# Mutating a minibinder against orotate phosphoribosyltransferase

The target was a bacterial orotate phosphoribosyltransferase: MDYISLLEQEGALLKGHFLLASGLHSDKYIEKFRILENPKSLEPFIQKMVELSPKVDWVIGPTLGGAIIAFELARVLGVRSAYSERNGEGRVLRRGFNIKEKDSILIVDDILTTGGSITDAIVSIEKGKILGAVVMIDRSVDDIDFGIPLYSVLHYPINNYKPENCPLCREDIPLTKRGGGRGYGTR

The starting design was a 66-residue minibinder: SPADDWTNKELIHRAMRFLRRVDAGEPVDAAETERILRGLEARVEEKPGAQVWQFLLNQVRARLRR

Predicted structure:
């Protein structure tokens, strides 16, 4: 499966010269909800996650993208799903999910950047055994070690540049402001 | 005071704050760092099936080796 072409066809991977909310520049931008809004487009990622992932009793992901993926993957696997929600600086499972101490857990997320959401999910899980994590897109430029197996459907590093070091500025490619009038942030 | 004075929730919070500070290049208190480490080690020994403690211990140790 050519996941990059799929992302481009669905409008989920944009190429250009982007000004991010951080003030950094990038030649790529991921509109993850172009995939997450369309179950047919999400299906190839889910099928790959089935191949990559160990057998588990629960699939757990952070809201919102991780929760969507967790439910769909759990449906395909015939298991249960749960999700973590923000609670101050961290995350918590609020809904009384009945995870038992002997249950096994797979963590899922949509995009891995720094690993903060996955770390927060790990520490929020008080019962069960986490067997690994799987992500739709790993865009990180460095290796991230969570102390559990990490799988990704697509590894697609995306660099961010300071304006003074941006190769696209040197090529005089016009800058497009990402987040326009809405301010979506750089996740 | 001994690391065992902290509740589980307090130890998790302090360990997570330590990880964030080190990753941001900010200074950390050596005495508190030692108490976090000892607290995590104690929880791993007491409840080896509770994966959160081994995870945090591994993450803290990895930062200390830098």
């Amino acid at each position: 499966m050519d996941y990059i072409s799929l992302l481009e066809q669905e409008g989920a991977l944009l190429k250009g010269h982007f000004l991010l909310a951080s003030g950094l520049h990038s030649d790529k931008y991921i509109e993850k909800f172009r995939i997450l809004e369309n179950p047919k487009s999400l299906e190839p990622f889910i099928q790959k996650m089935v191949e990559l992932s160990p057998k588990v009793d629960w699939v757990i992901g952070p809201t919102l993208g991780g929760a969507i993926i967790a439910f769909e993957l759990a449906r395909v696997l015939g298991v249960r799903s749960a999700y973590s929600e923000r609670n101050g600086e961290g995350r918590v499972l609020r809904r009384g999910f009945n995870i038992k101490e002997k249950d096994s857990i797979l963590i899922v997320d949509d995009i891995l950047t720094t690993g903060g959401s996955i770390t927060d999910a790990i520490v929020s899980i008080e019962k069960g055994k986490i067997l690994g994590a799987v992500v739709m897109i790993d865009r990180s430029v460095d290796d991230i070690d969570f102390g559990i197996p990490l799988y990704s459907v697509l590894h697609y590093p995306i660099n961010n540049y300071k304006p003074e070091n941006c190769p696209l500025c040197r090529e005089d490619i016009p800058l497009t402001k990402r987040g326009g009038g809405r301010g979506y942030g750089t996740r | 005071s001994p690391a065992d004075d902290w509740t589980n929730k307090e130890l998790i919070h302090r360990a997570m704050r330590f990880l964030r500070r080190v990753d941001a290049g900010e200074p950390v208190d050596a005495a508190e760092t030692e108490r976090i480490l000892r607290g995590l080690e104690a929880r791993v020994e007491e409840k080896p099936g509770a994966q959160v403690w081994q995870f945090l211990l591994n993450q803290v140790r990895a930062r200390l080796r830098r």

The target site comprised a helical stretch including Thr119, Asp120, Ile122 and Val123, a strand residue, Gly90, and loops bearing Glu89, Glu126, Ile130 and Asp145 to Ile148. Every structure and binding outcome here was predicted by computation, and none was measured in an assay. Each candidate was made from, and compared with, the best design so far, called the parent sequence.

## 1. Valine 52 to arginine

The first mutation changed valine 52 to arginine in the binder's third helix. Val52 had no assignable contacts, because the starting design could not be placed reliably on the target.

The candidate was expected to be a far stronger binder and became the parent sequence. Arg52 hydrogen-bonded to the backbone of target Val123 and lay against Val123 and Glu126. Its long, polar-tipped side chain probably reached partners that valine could not.

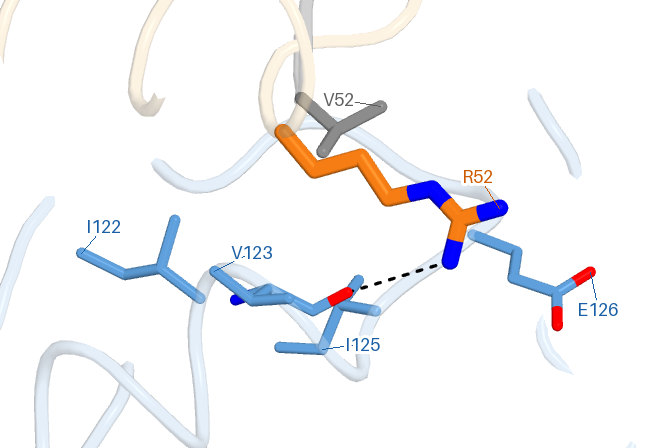
Valine 52 (gray) to arginine (orange), with target Ile122, Val123, Ile125 and Glu126 in blue. The close-ups each come from a single predicted structure, whose polar contacts are dashed; only those that persist from model to model count as bonds in the text.

## 2. Proline 2 to alanine, arginine 52 to valine

Binder Pro2, in a loop, had no consistent target contact, while Arg52 held target Val123 and Glu126.

Changing both gave what was expected to be a much weaker binder, with no dependable placement. Undoing the previous mutation was the likely cause, although Ala2 was not tested alone.

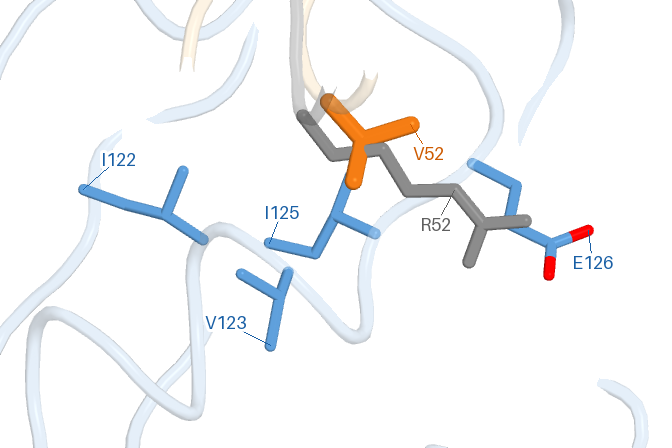
Arginine 52 to valine, beside target Val123 and Glu126.

## 3. Leucine 56 to serine, glutamine 59 to leucine

In the binder's third helix, Leu56 rested on target Val123, and Gln59 hydrogen-bonded to the backbone of target Asp145.

This candidate was expected to be a weaker binder. Ser56 only grazed Val123, Leu59 only grazed target Thr119, and binder His13 and Met16 lost their respective contacts with target Glu89 and Thr119. Reduced nonpolar packing, the missing hydrogen bond or both could have been responsible.

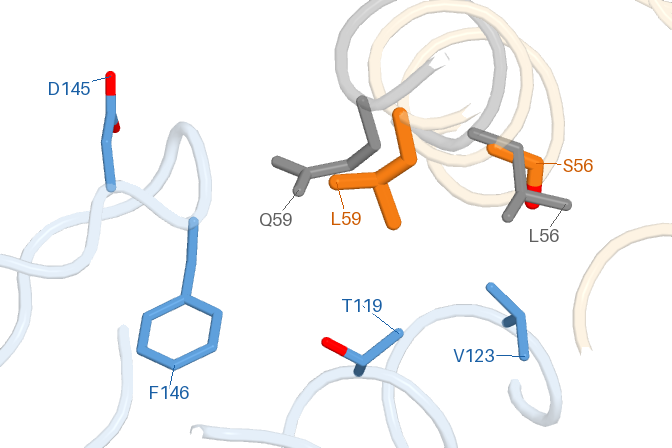
Leucine 56 to serine and glutamine 59 to leucine, with target Thr119, Val123 and Asp145.

## 4. Arginine 20 to isoleucine

Arg20, in the binder's first helix, lay against target Glu89 and formed a salt bridge with it.

A weaker binder was expected from this mutation. Ile20 scarcely reached Glu89, and binder His13 lost its contact there too. A short, uncharged side chain was probably a poor partner for the acidic loop residue.

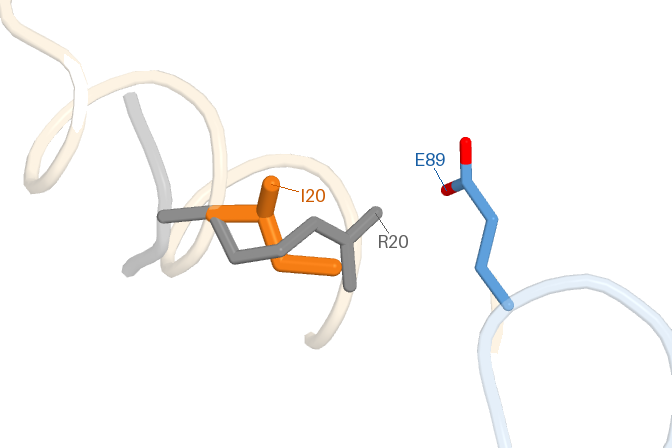
Arginine 20 to isoleucine, near target Glu89.

## 5. Phenylalanine 55 to arginine

From the binder's third helix, Phe55 nestled against target Thr119, Ile122, Val123 and Phe146.

With arginine there, the design was expected to be a far weaker binder, and no reliable complex emerged. This largely nonpolar patch presumably suited an aromatic ring much better than a charge, which is costly to remove from water.

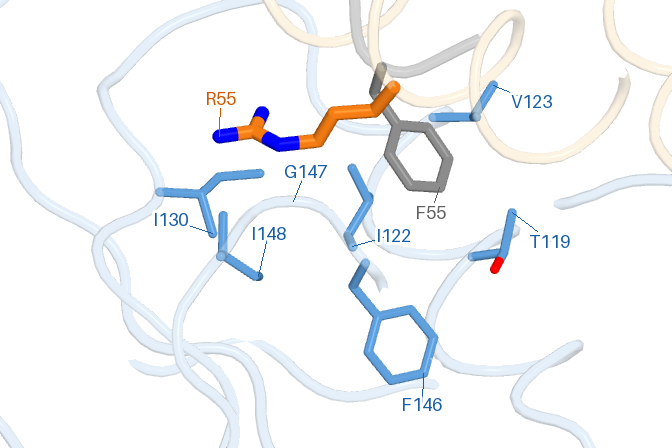
Phenylalanine 55 to arginine, among target Thr119, Ile122, Val123 and Phe146.

## 6. Methionine 16 to glutamate, glutamine 51 to methionine

Met16, in the binder's first helix, contacted target Thr119. Gln51, in its third, lay against target Lys129 and Ile130 and hydrogen-bonded to the Ile130 backbone.

The pair was expected to make a much weaker binder, whose position on the target was uncertain. Glu16 may have been repelled by nearby acidic target residues, and methionine lacks glutamine's hydrogen-bonding amide, but the effects could not be separated.

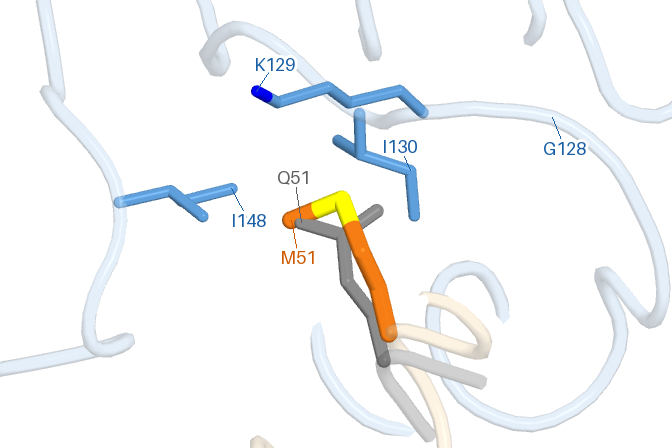
Glutamine 51 to methionine, with target Lys129 and Ile130.

## 7. Arginine 20 to lysine

This mutation exchanged binder Arg20, the salt-bridge partner of target Glu89, for another basic residue.

The candidate was expected to bind about equally well and was not carried forward. Lys20 made only glancing contact with Glu89, as isoleucine had. Their different outcomes suggested that a positive charge nearby mattered more than a close salt bridge.

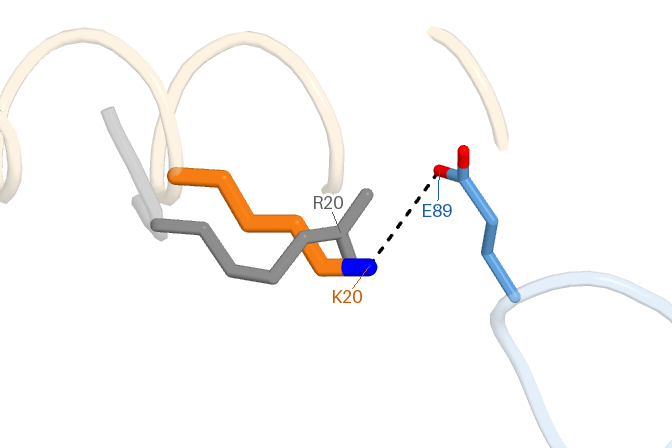
Arginine 20 to lysine, near target Glu89.

## 8. Phenylalanine 55 to glutamine

A neutral, polar side chain replaced binder Phe55, whose ring covered target Thr119, Ile122, Val123 and Phe146.

The expectation was a far weaker binder. The design docked differently, with Gln55 touching Val123 and hydrogen-bonding to the backbone of target Arg91. Since arginine and glutamine both fared badly, losing the large nonpolar ring was a likelier explanation than charge alone.

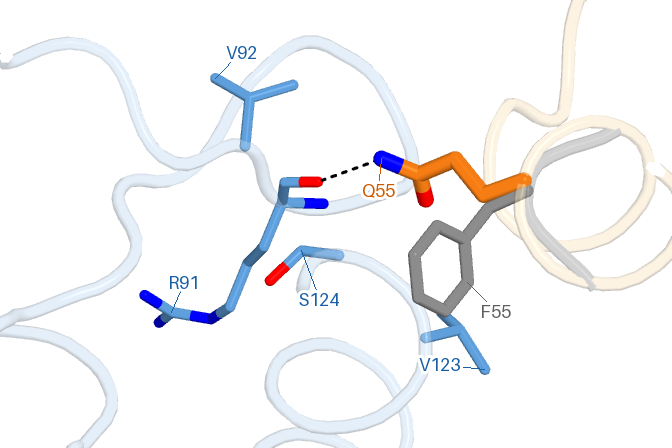
Phenylalanine 55 to glutamine, with the old binder laid onto the new pose beside target Arg91 and Val123.

## 9. Arginine 52 to glutamine

Binder Arg52 contacted target Val123 and Glu126 and hydrogen-bonded to the Val123 backbone.

Glutamine was expected to give a weaker binder. Gln52 kept all of those interactions, so its own contacts did not explain the decline, although binder His13 came away from target Glu89. Arginine's charge may have added attraction toward Glu126.

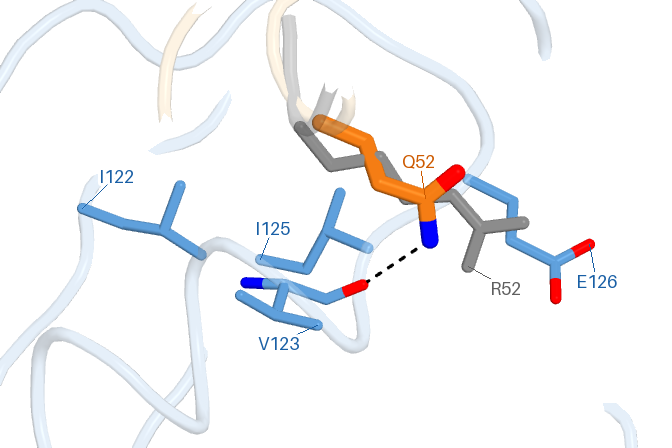
Arginine 52 to glutamine, beside target Val123 and Glu126.

## 10. Arginine 52 to methionine, phenylalanine 55 to arginine

These binder residues sat a helical turn apart, Arg52 bonding to the target's Val123 backbone and Phe55 covering the neighboring nonpolar patch.

The double mutant was expected to be a much weaker binder and could not be docked with confidence. Arg55 alone had done similar damage, so little could be inferred about Met52.

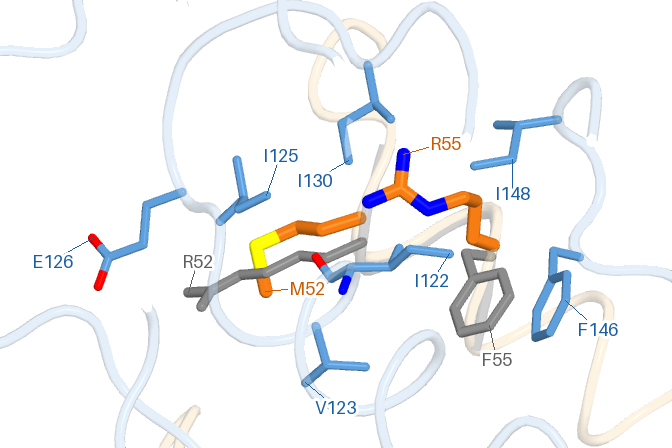
Arginine 52 to methionine and phenylalanine 55 to arginine, laid onto the earlier design's pose by target Val123, Glu126 and Phe146.

## 11. Lysine 9 to glutamate, methionine 16 to tyrosine

In the binder's first helix, Lys9 brushed target Asn87 and Met16 rested on target Thr119.

This candidate was expected to be a stronger binder, and both mutations joined Arg52 in the parent sequence. Glu9 still only brushed Asn87, whereas Tyr16 lay across target Gly90, Asp120 and Val123 and hydrogen-bonded to Asp120. The gain came even though binder His13 left target Glu89 and binder Gln59 lost its bond to target Asp145. Tyrosine's ring and hydroxyl plausibly suited this mixed surface, but neither mutation was tested alone.

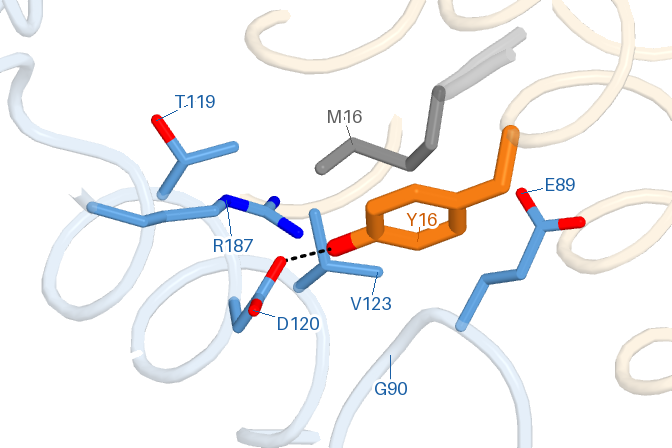
Methionine 16 to tyrosine, with target Gly90, Thr119, Asp120 and Val123.

## 12. Arginine 20 to lysine

In the updated parent sequence, binder Arg20 still formed its salt bridge with target Glu89.

Lysine was again expected to give a comparable binder, and Arg20 stayed. Lys20 hardly met Glu89, while binder Tyr16 gained contact with it. Retaining the positive charge again seemed sufficient.

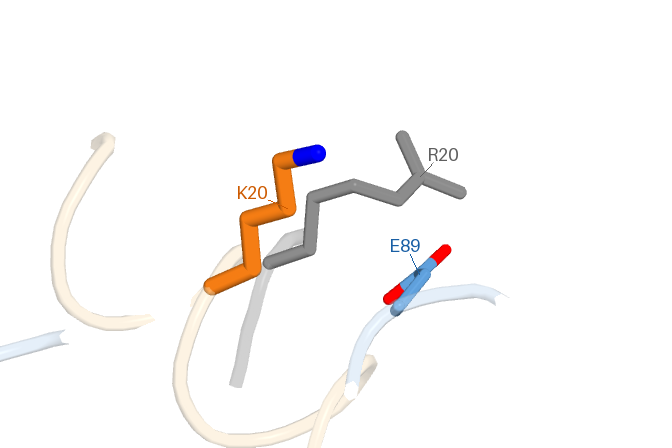
Arginine 20 to lysine, alongside target Glu89.

## 13. Glutamine 51 to tyrosine

Binder Gln51 leaned on target Ile130 and hydrogen-bonded to its backbone.

A stronger binder was expected, and Tyr51 entered the parent sequence. It settled against target Ile122 and Ile148 and hydrogen-bonded to the backbone of target Phe146, while binder Tyr16 gained contact with target Glu89. The ring probably extended the nonpolar packing around binder Phe55 while still offering a polar group to the target backbone.

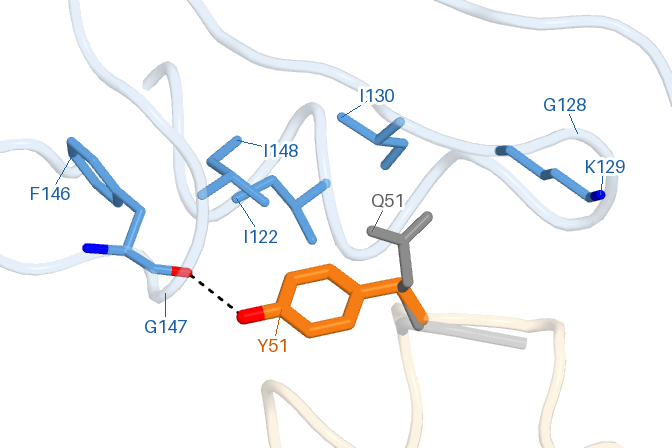
Glutamine 51 to tyrosine, among target Ile122, Ile130, Phe146 and Ile148.

## 14. Alanine 50 to lysine

Ala50, in the loop before the binder's third helix, made only marginal contact with target Glu126.

The lysine candidate was expected to be a far weaker binder and had no trustworthy placement. The contacts did not explain this, since lysine might have paired with glutamate. The loop may have needed a small residue.

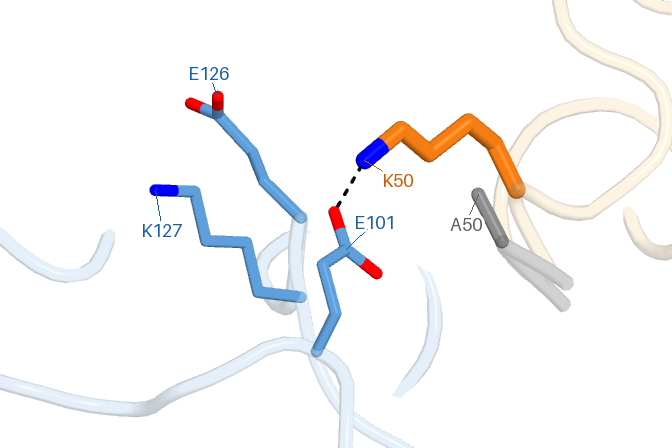
Alanine 50 to lysine, near target Glu101, Glu126 and Lys127.

## 15. Tyrosine 51 to tryptophan, glutamine 59 to arginine

Binder Tyr51 engaged target Ile122, Ile148 and the Phe146 backbone, while binder Gln59 now only skimmed target Asp145.

Together, the mutations were expected to yield a much weaker binder, with no well-defined complex. Tryptophan is bulkier and lacks tyrosine's hydroxyl, so it may have fitted poorly, but Arg59 could also have contributed.

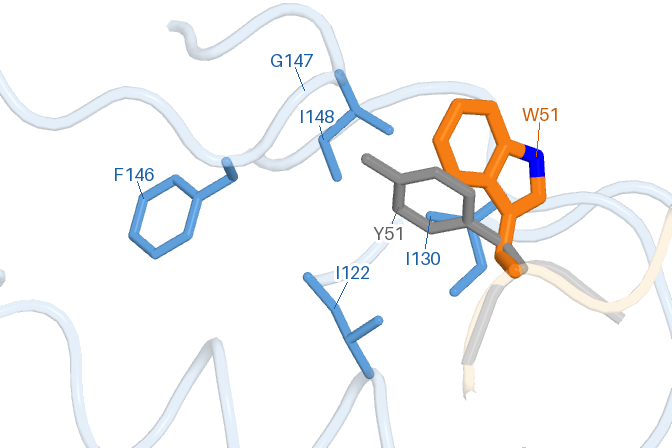
Tyrosine 51 to tryptophan, with target Ile122, Phe146 and Ile148.

## 16. Arginine 52 to isoleucine

Binder Arg52 still lay along target Val123 and Glu126, hydrogen-bonded to the Val123 backbone.

With isoleucine, the design was expected to be a far weaker binder and could no longer be placed reliably. Like valine, isoleucine branches close to the backbone and has no polar tip, which probably explained why both fared so poorly.

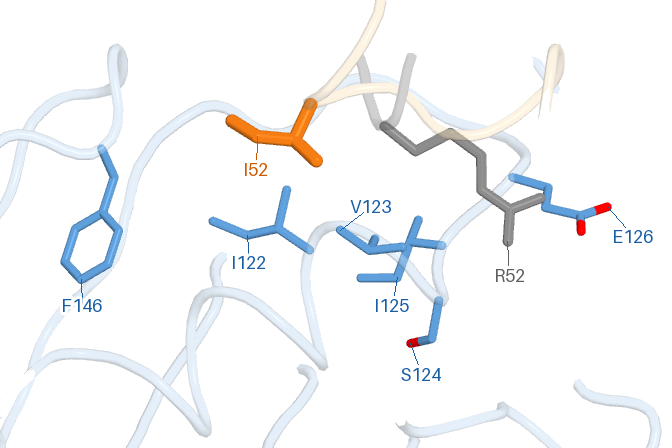
Arginine 52 to isoleucine, beside target Val123 and Glu126.

## The resulting design and what the target favored

Candidate 13, carrying Glu9, Tyr16, Tyr51 and Arg52, was the best overall. It had a confidently modelled interface and was expected to be a far stronger binder than the starting design.

Its sequence was: SPADDWTNEELIHRAYRFLRRVDAGEPVDAAETERILRGLEARVEEKPGAYRWQFLLNQVRARLRR

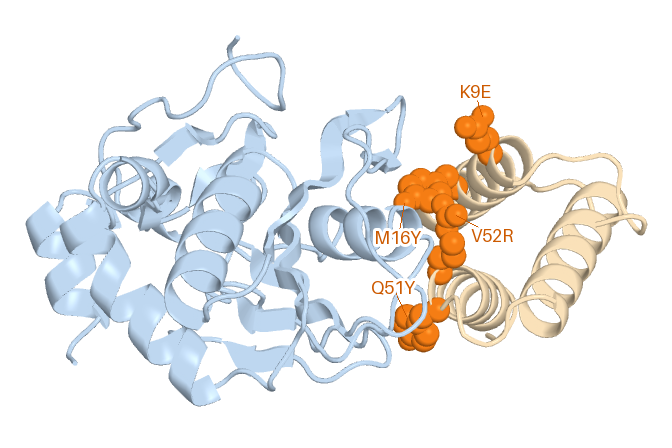
The whole final complex, with the target pale blue, the binder pale orange and side chains that differ from the start as orange spheres.

The predictions favored an interface built from the binder's first and third helices around target Val123. On the third helix, they favored nonpolar Phe55 against target Ile122, Val123 and Phe146, with Tyr51 adding a ring and a hydrogen bond to the target backbone. Position 52 called for a long hydrogen-bond donor, preferably arginine. Binder Leu56 and the unmutated Ile12 supplied further nonpolar contact with Val123.

On the first helix, the predictions favored arginine or lysine at position 20, facing target Glu89. Tyr16, bonded to target Asp120, was favored in combination with Glu9.

They disfavored valine or isoleucine at binder position 52, polar replacements for Phe55, isoleucine at 20 and lysine at 50. Glu16 with Met51, Ser56 with Leu59, and Trp51 with Arg59 were also disfavored, though tested only as pairs.